How does an antibody grip a surface where greasy side chains sit among charged ones? This site on a CHC2 zinc finger domain-containing protein from Xanthomonadales combines a hydrophobic helical patch, strands bearing both charges, and a loop with exposed backbone. Covering those polar groups means making up for the water they lose.

Target: MAKSTPSTLPRNWRKRLPHAGDYYHRHVEKLSPPNASGNASGCCPFHTDRAPSLSVQLDGRGLFKCHGCGEHGDLIQFHMTLTGLSFARAVRDLMSTRS

Starting antibody: VH: EVQLVESGGGLVKPGGSLKLSCAASGFDFDDATTSWVRQSPEKRLEWVAEVGPAFGEEYYPDTLTGRFTISRDNAKNTLYLEMTSLRSEDTAMYYCASRDYDIDYWGQGTLVTVSA VL: DIVMTQSPSSLAVSVGEKVTMSCRSSQSLLLERAKNNNLAWFQQKPGQSPKMLIYWASNRASGVPDRFTGSGSGTDFTLTISSVQAEDLAVYYCKQRSSKSTFGGGTKLEIK

Backbone model:
Amino acid sequence: MAKSTPSTLPRNWRKRLPHAGDYYHRHVEKLSPPNASGNASGCCPFHTDRAPSLSVQLDGRGLFKCHGCGEHGDLIQFHMTLTGLSFARAVRDLMSTRS
Amino acid sequence: EVQLVESGGGLVKPGGSLKLSCAASGFDFDDATTSWVRQSPEKRLEWVAEVGPAFGEEYYPDTLTGRFTISRDNAKNTLYLEMTSLRSEDTAMYYCASRDYDIDYWGQGTLVTVSA
Amino acid sequence: DIVMTQSPSSLAVSVGEKVTMSCRSSQSLLLERAKNNNLAWFQQKPGQSPKMLIYWASNRASGVPDRFTGSGSGTDFTLTISSVQAEDLAVYYCKQRSSKSTFGGGTKLEIK
């Protein structure tokens, strides 16, 4: 299946991903406090963005959407877009940066 | 095995309506970005609509007049495109496409012909 | 809208030859802090749907032969096929992948 574990990743890789809030606090400038639904806004790193145009979930899958440039996805997609890594390499990189 | 199967195309008169369907299987449809892309008889490709997993939001190109509506039913693993006020320039092969991180899936397309 | 311009519109080569084709965007596709480019290349063989070959300008999609190489940055991009095979007969499209994604007009590759 499209989401099956690549041979280079441990079977429990989903459980080894960083907390979305911790990740976005490190990578998103001007990140607001979360609202009642757990969502925050901040500056998108993918285009020149002086005003907050990025919406992120600070828990769960870490879903994001930029209202300025249209980039969207979950925490893994955000990291892939930020780093240019393949899926397997991005997941491995995320697991290695988990504190 | 991943499959995207479009249906609902056909011959329609100008001003008419069609609703296209795309049945998805073999991947996590709920987590994927899904879209409709059309190809004109002149072989030009044009993205028509997209819906991502985040926030349930729908995206359309500025050039459309609001005649097309994308939607998805995650319980049925099905993507839809509702088209209204059809014009001859809407004649095209309509492809369903899905992005699952760094993997891109395309269906075989469904033909829409708008002719008097 | 970002206009994508491809050249040449068509070309014909013999098996084993090196082919380059060009894609130019009206605006930079470089993702500011990521330092990668939001450009993809697609192959469409006769009678088939498009297939992604390259994403982020230079990353080969899974299963794509290493004879296909994407390069370039900003507004100018190139797809290179180092040794063309008979099965490479296709139209090649570039696409910028913003929320208002647009395709180039295509380059038709013919085999002599």

All structures and binding outcomes here are computed, not measured. Numbering is sequential along each chain. Antibody residues are marked heavy or light, and unmarked ones belong to the target. Each mutant is built from, and compared with, the working design, the best so far.

## Mutant 1

Tyrosine goes in place of heavy Asp102, which contacts Met80 and hydrogen-bonds to Phe87's backbone, and threonine in place of light Tyr55, which grazes Ser86. The pair is predicted to diminish binding sharply. No reliable pose emerges to explain why.

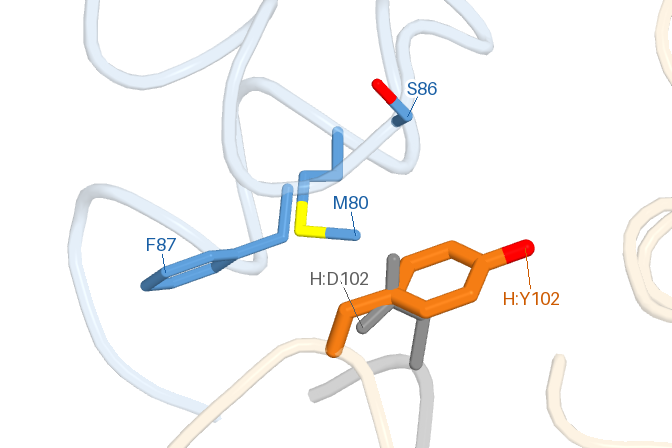
Tyrosine (orange) in place of heavy Asp102 (gray), with the target's Met80, Ser86 and Phe87 (blue). Only one of the repeated predictions is pictured each time, with dashes for its possible hydrogen bonds; the text goes by what most predictions agree on, which may be fewer bonds.

## Mutant 2

Here serine stands in place of heavy Asp102, and aspartate in place of light Glu32, which touches Phe46, His47 and Thr48. A weaker binder is expected. Hydrogen bonds to Phe87 and Thr48 disappear, and either loss could matter.

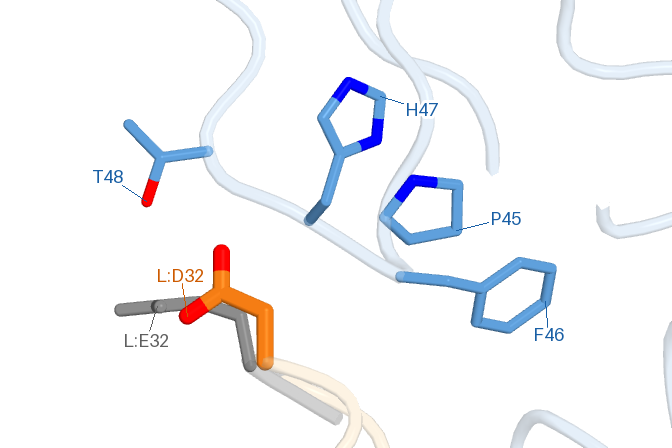
Aspartate in place of light Glu32, with Phe46, His47 and Thr48.

## Mutant 3

Isoleucine goes in place of heavy Pro53, which only brushes Arg61, Leu63 and His72. This is predicted to boost binding, and the mutant becomes the working design. Isoleucine rests against Leu63, Gly73 and Asp74, probably filling space that the compact proline leaves empty.

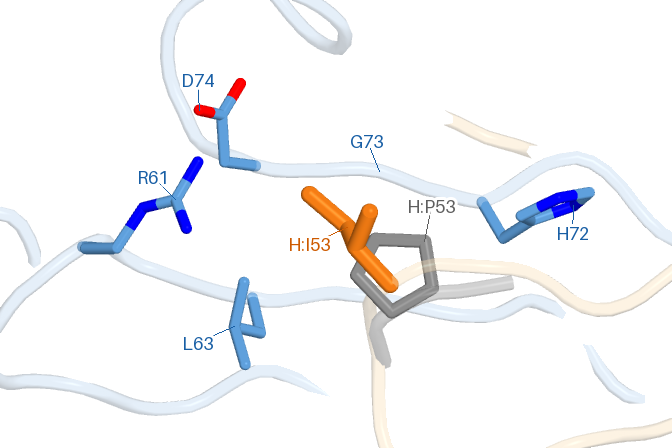
Isoleucine in place of heavy Pro53, with Leu63, Gly73 and Asp74.

## Mutant 4

Asparagine in place of heavy Asp31, Arg61's salt-bridge partner, accompanies phenylalanine in place of heavy Tyr101, which hydrogen-bonds to Asp74 and covers Lys3, Ile76, Gln77, Met80 and Phe87. This is expected to be a much weaker binder. The salt bridge becomes a hydrogen bond, and the ring, lacking its hydroxyl, loses the Asp74 bond. Both may contribute.

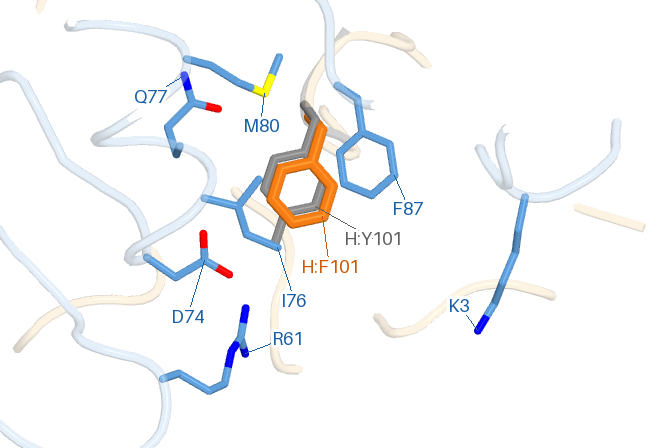
Phenylalanine in place of heavy Tyr101, with Asp74, Met80 and Phe87.

## Mutant 5

Three replacements come together: arginine in place of heavy Gly52, which skims His72; aspartate in place of light Glu32, bonded to Phe46 and Thr48; and isoleucine in place of light Asn36, bonded to Thr81's backbone. A stronger binder is expected, and all three carry forward. Arginine lies against His72 and isoleucine against Thr81, while aspartate still holds Thr48. Added packing may outweigh the lost hydrogen bonds, though no single replacement can take the credit.

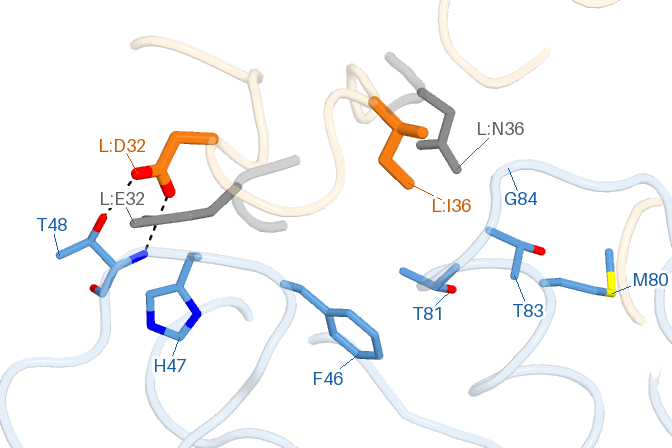
Aspartate and isoleucine in place of light Glu32 and light Asn36, with His47, Thr48 and Thr81.

## Mutant 6

Asparagine goes in place of heavy Tyr101 on the helical patch, and threonine in place of light Ser99, which grazes Gly70. Together they are predicted to diminish binding greatly. The pose is uncertain, but losing the ring is the likelier cause.

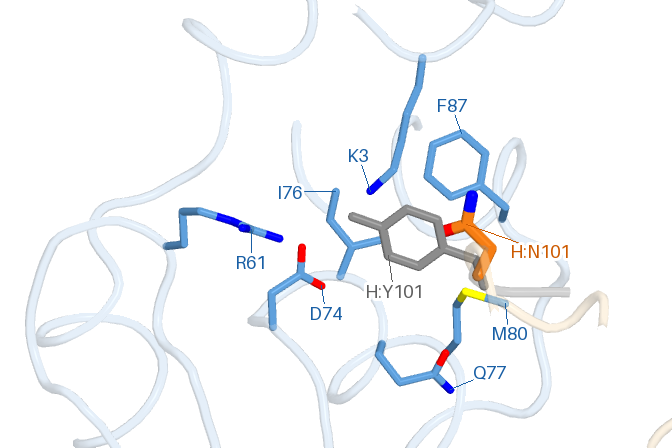
Asparagine in place of heavy Tyr101, overlaid on the earlier pose with Asp74, Met80 and Phe87.

## Mutant 7

The sole replacement is aspartate in place of heavy Tyr101, Asp74's partner. A far weaker binder is expected, with no dependable pose. A short acid probably leaves the hydrophobic patch uncovered and may repel Asp74.

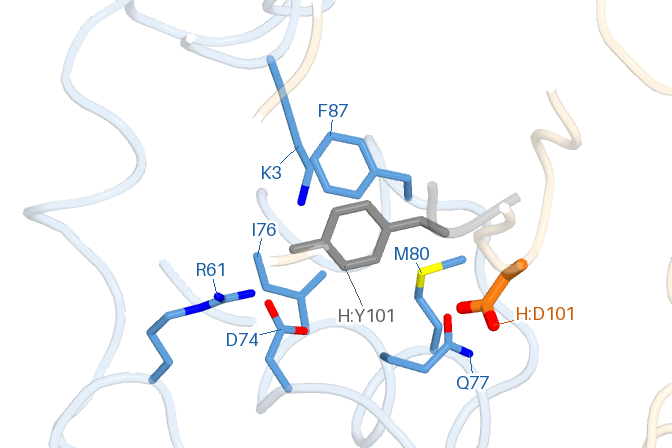
Aspartate in place of heavy Tyr101, overlaid on the earlier pose with Asp74, Ile76 and Met80.

## Mutant 8

Methionine in place of heavy Tyr101 joins threonine in place of heavy Asp30, which brushes Arg61, and glutamate in place of light Leu31, which contacts Phe46, Cys69 and Glu71. The trio is predicted to diminish binding severely. No trustworthy pose results, but methionine may substitute poorly for a ring, and glutamate may repel Glu71.

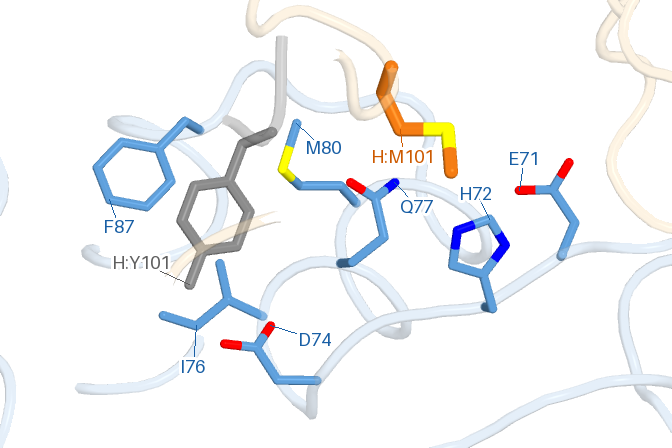
Methionine in place of heavy Tyr101, overlaid on the earlier pose with Asp74, Met80 and Phe87.

## Mutant 9

Glutamate goes in place of heavy Gly26, which skims Met1 and Ala2, and isoleucine in place of heavy Asp100, salt-bridged to Lys3. The pair is predicted to boost binding and enters the working design. Neither new residue touches the target steadily, so the contacts don't explain the gain.

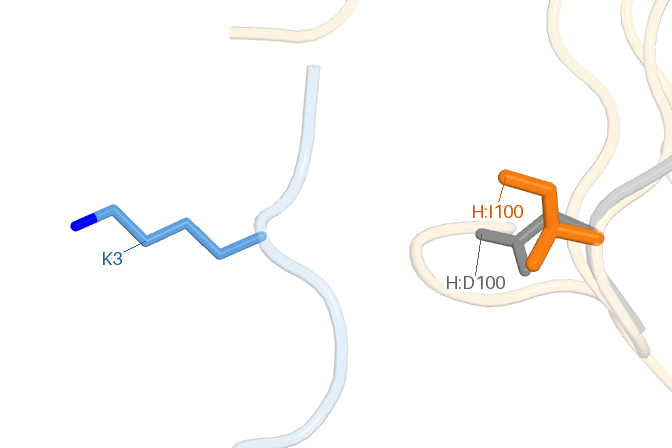
Isoleucine in place of heavy Asp100, with Lys3.

## Mutant 10

This mutant has asparagine in place of heavy Asp31, paired with Arg61; phenylalanine in place of light Leu31, against Phe46; and alanine in place of light Ser62, which lacks steady contacts. It is expected to be a weaker binder. Phenylalanine keeps leucine's partners, but its bulk or the lost Arg61 salt bridge could be costly.

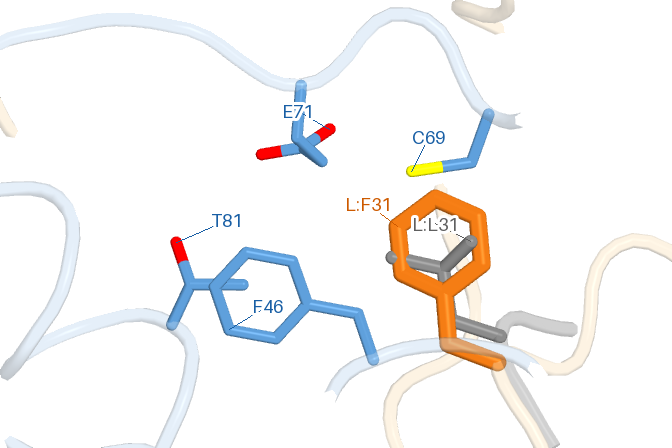
Phenylalanine in place of light Leu31, with Phe46, Cys69 and Glu71.

## Mutant 11

Glutamine in place of heavy Glu57, salt-bridged to Lys65, comes with tryptophan in place of heavy Tyr101 on the helical patch. Predicted binding is about the same, so the working design stays. Glutamine hydrogen-bonds to Lys65, while tryptophan keeps the Asp74 bond and reaches Trp13. Another ring with a hydrogen-bond donor apparently serves here.

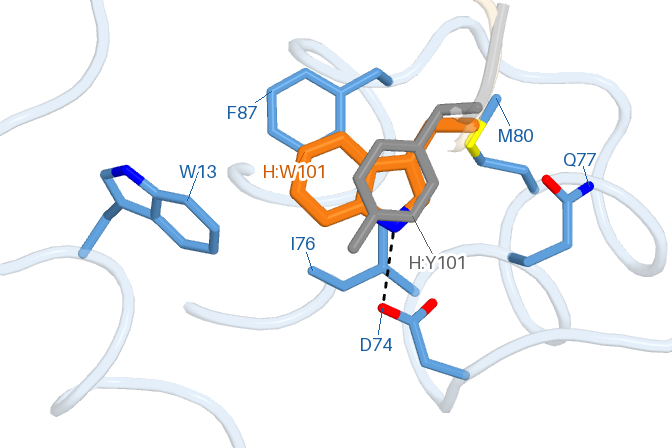
Tryptophan in place of heavy Tyr101, with Trp13, Asp74 and Phe87.

## Mutant 12

Glutamate goes in place of both heavy Arg52, against His72, and heavy Asp102, at Met80 and Phe87, with lysine in place of light Arg33, backbone-bonded to Phe46. Binding is expected to hold level, and none is kept. Heavy Glu52 bonds to Lys65 and His72, heavy Glu102 trades Phe87 for Gln77, and lysine preserves the backbone bond. Gains and losses seem to cancel.

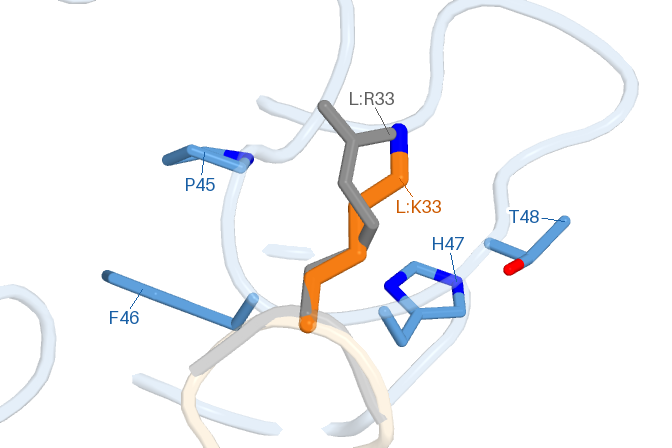
Lysine in place of light Arg33, with Pro45, Phe46, His47 and Thr48.

## Mutant 13

Isoleucine stands in place of heavy Phe55, which covers Gln57, Leu63, Phe64 and Lys65, and proline in place of light Ile36, now only grazing Thr81. A much weaker binder is expected. The new isoleucine scarcely reaches Lys65, and light Leu31 leaves Cys69 and Glu71. The strands may need a broad ring, and proline may distort the light loop.

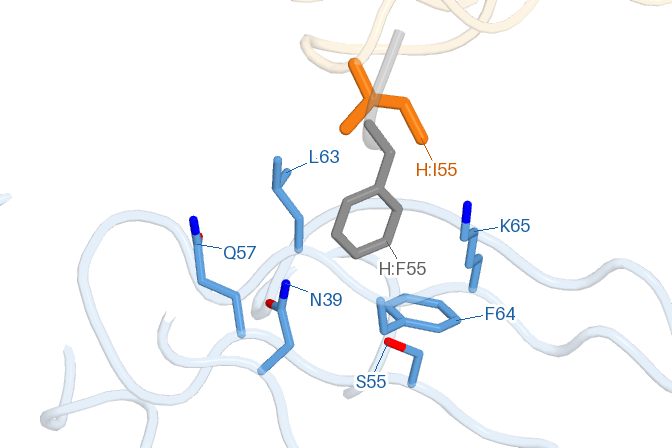
Isoleucine in place of heavy Phe55, with Leu63, Phe64 and Lys65.

## Mutant 14

Phenylalanine in place of light Leu31, against Phe46, Cys69 and Glu71, accompanies methionine in place of light Ile36, near Thr81. These are predicted to diminish binding. Both keep their partners, leaving the cause unclear, though mutant 10 shares this phenylalanine.

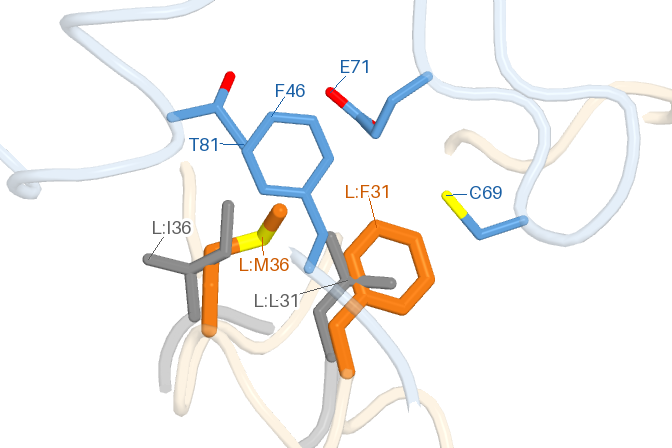
Phenylalanine and methionine in place of light Leu31 and light Ile36, with Phe46, Cys69, Glu71 and Thr81.

## Mutant 15

Tryptophan returns in place of heavy Tyr101, with tyrosine in place of light Arg33, which holds Phe46 and His47. The result is expected to be a far weaker binder. Tryptophan retains the helical patch, but the new tyrosine abandons the loop for Leu82. Given mutant 11, the light replacement is the likelier cause.

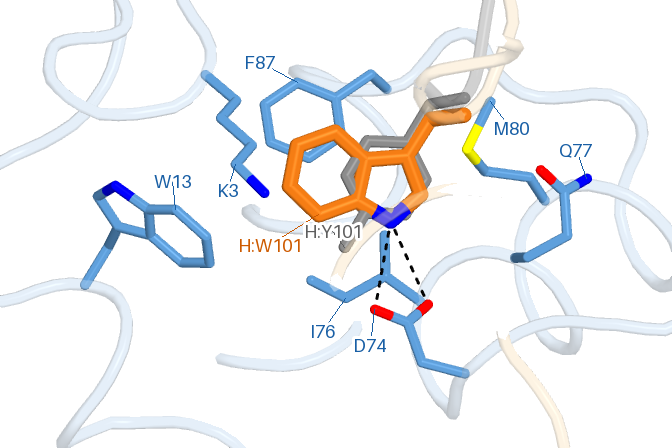
Tryptophan in place of heavy Tyr101, with Lys3, Asp74 and Phe87.

## Mutant 16

Serine goes in place of both heavy Phe55, on the strands, and light Asp32, bonded to Thr48, with threonine in place of heavy Tyr101 on the helical patch. This is predicted to diminish binding drastically. No convincing pose remains, plausibly because two large rings vanish at once.

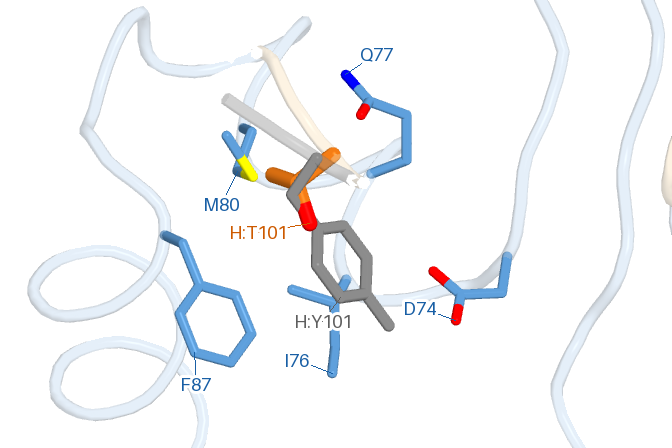
Threonine in place of heavy Tyr101, overlaid on the earlier pose with Asp74, Met80 and Phe87.

## Mutant 17

Tryptophan appears in place of both heavy Phe55, on the strands, and light Ala34, backbone-bonded to Phe46. The mutant is expected to be a weaker binder. Heavy Trp55 spreads to Asn39, Ser55 and Val56, but light Trp34 loses steady contact, suggesting that bulk fits poorly beside the loop.

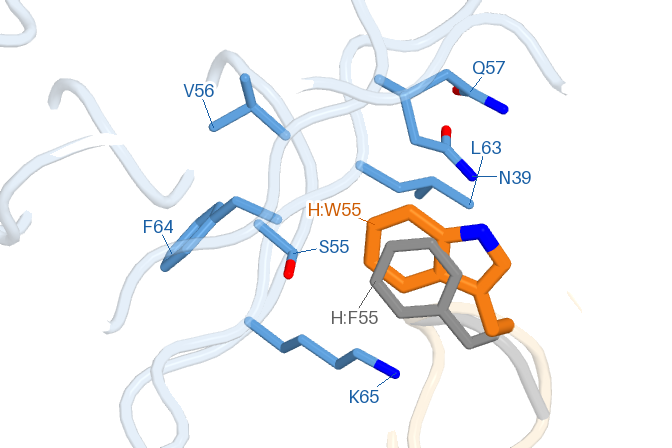
Tryptophan in place of heavy Phe55, with Asn39, Leu63, Phe64 and Lys65.

## Mutant 18

Valine goes in place of light Ile36, which brushes Thr81. Predicted binding is essentially unchanged, and isoleucine stays. Valine just reaches Thr81 and Gly84, so one carbon probably matters little at this edge.

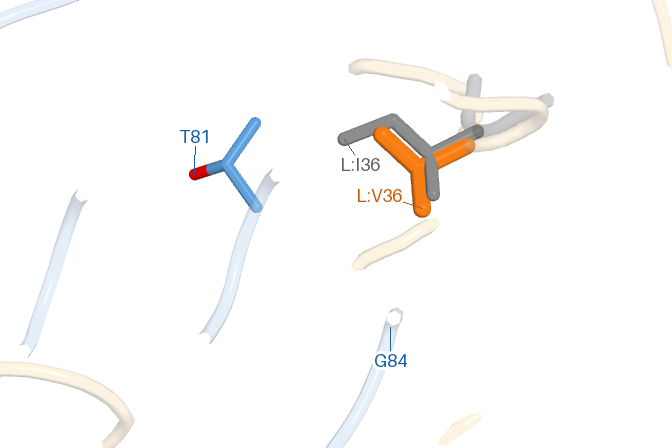
Valine in place of light Ile36, with Thr81 and Gly84.

## What this target wants

The best design is mutant 9, which also carries the replacements from mutants 3 and 5. It is expected to be a much stronger binder than the starting antibody.

Final antibody: VH: EVQLVESGGGLVKPGGSLKLSCAASEFDFDDATTSWVRQSPEKRLEWVAEVRIAFGEEYYPDTLTGRFTISRDNAKNTLYLEMTSLRSEDTAMYYCASRIYDIDYWGQGTLVTVSA VL: DIVMTQSPSSLAVSVGEKVTMSCRSSQSLLLDRAKINNLAWFQQKPGQSPKMLIYWASNRASGVPDRFTGSGSGTDFTLTISSVQAEDLAVYYCKQRSSKSTFGGGTKLEIK

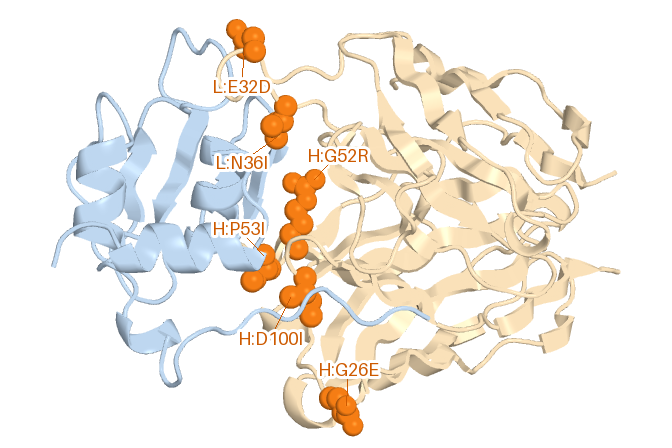
The final complex, with the target pale blue, the antibody pale orange and the replaced side chains as orange spheres.

The predictions favor two aromatic anchors. Heavy position 101 suits tyrosine, or apparently tryptophan, covering Ile76, Met80 and Phe87 while hydrogen-bonding to Asp74. Heavy Phe55 covers the strands, and nearby heavy Ile53 adds hydrophobic packing, the only gain traced to a single replacement. Heavy Asp31 seems worth keeping opposite Arg61, whereas the charges at heavy positions 52 and 57 look negotiable.

Along the Phe46 loop, the predictions favor leucine at light 31, an acid at light 32, arginine or lysine at light 33 and a small residue at light 34, preserving the backbone hydrogen bonds. They argue against removing either aromatic anchor or crowding this light loop with rings, although most of that evidence comes from combined replacements.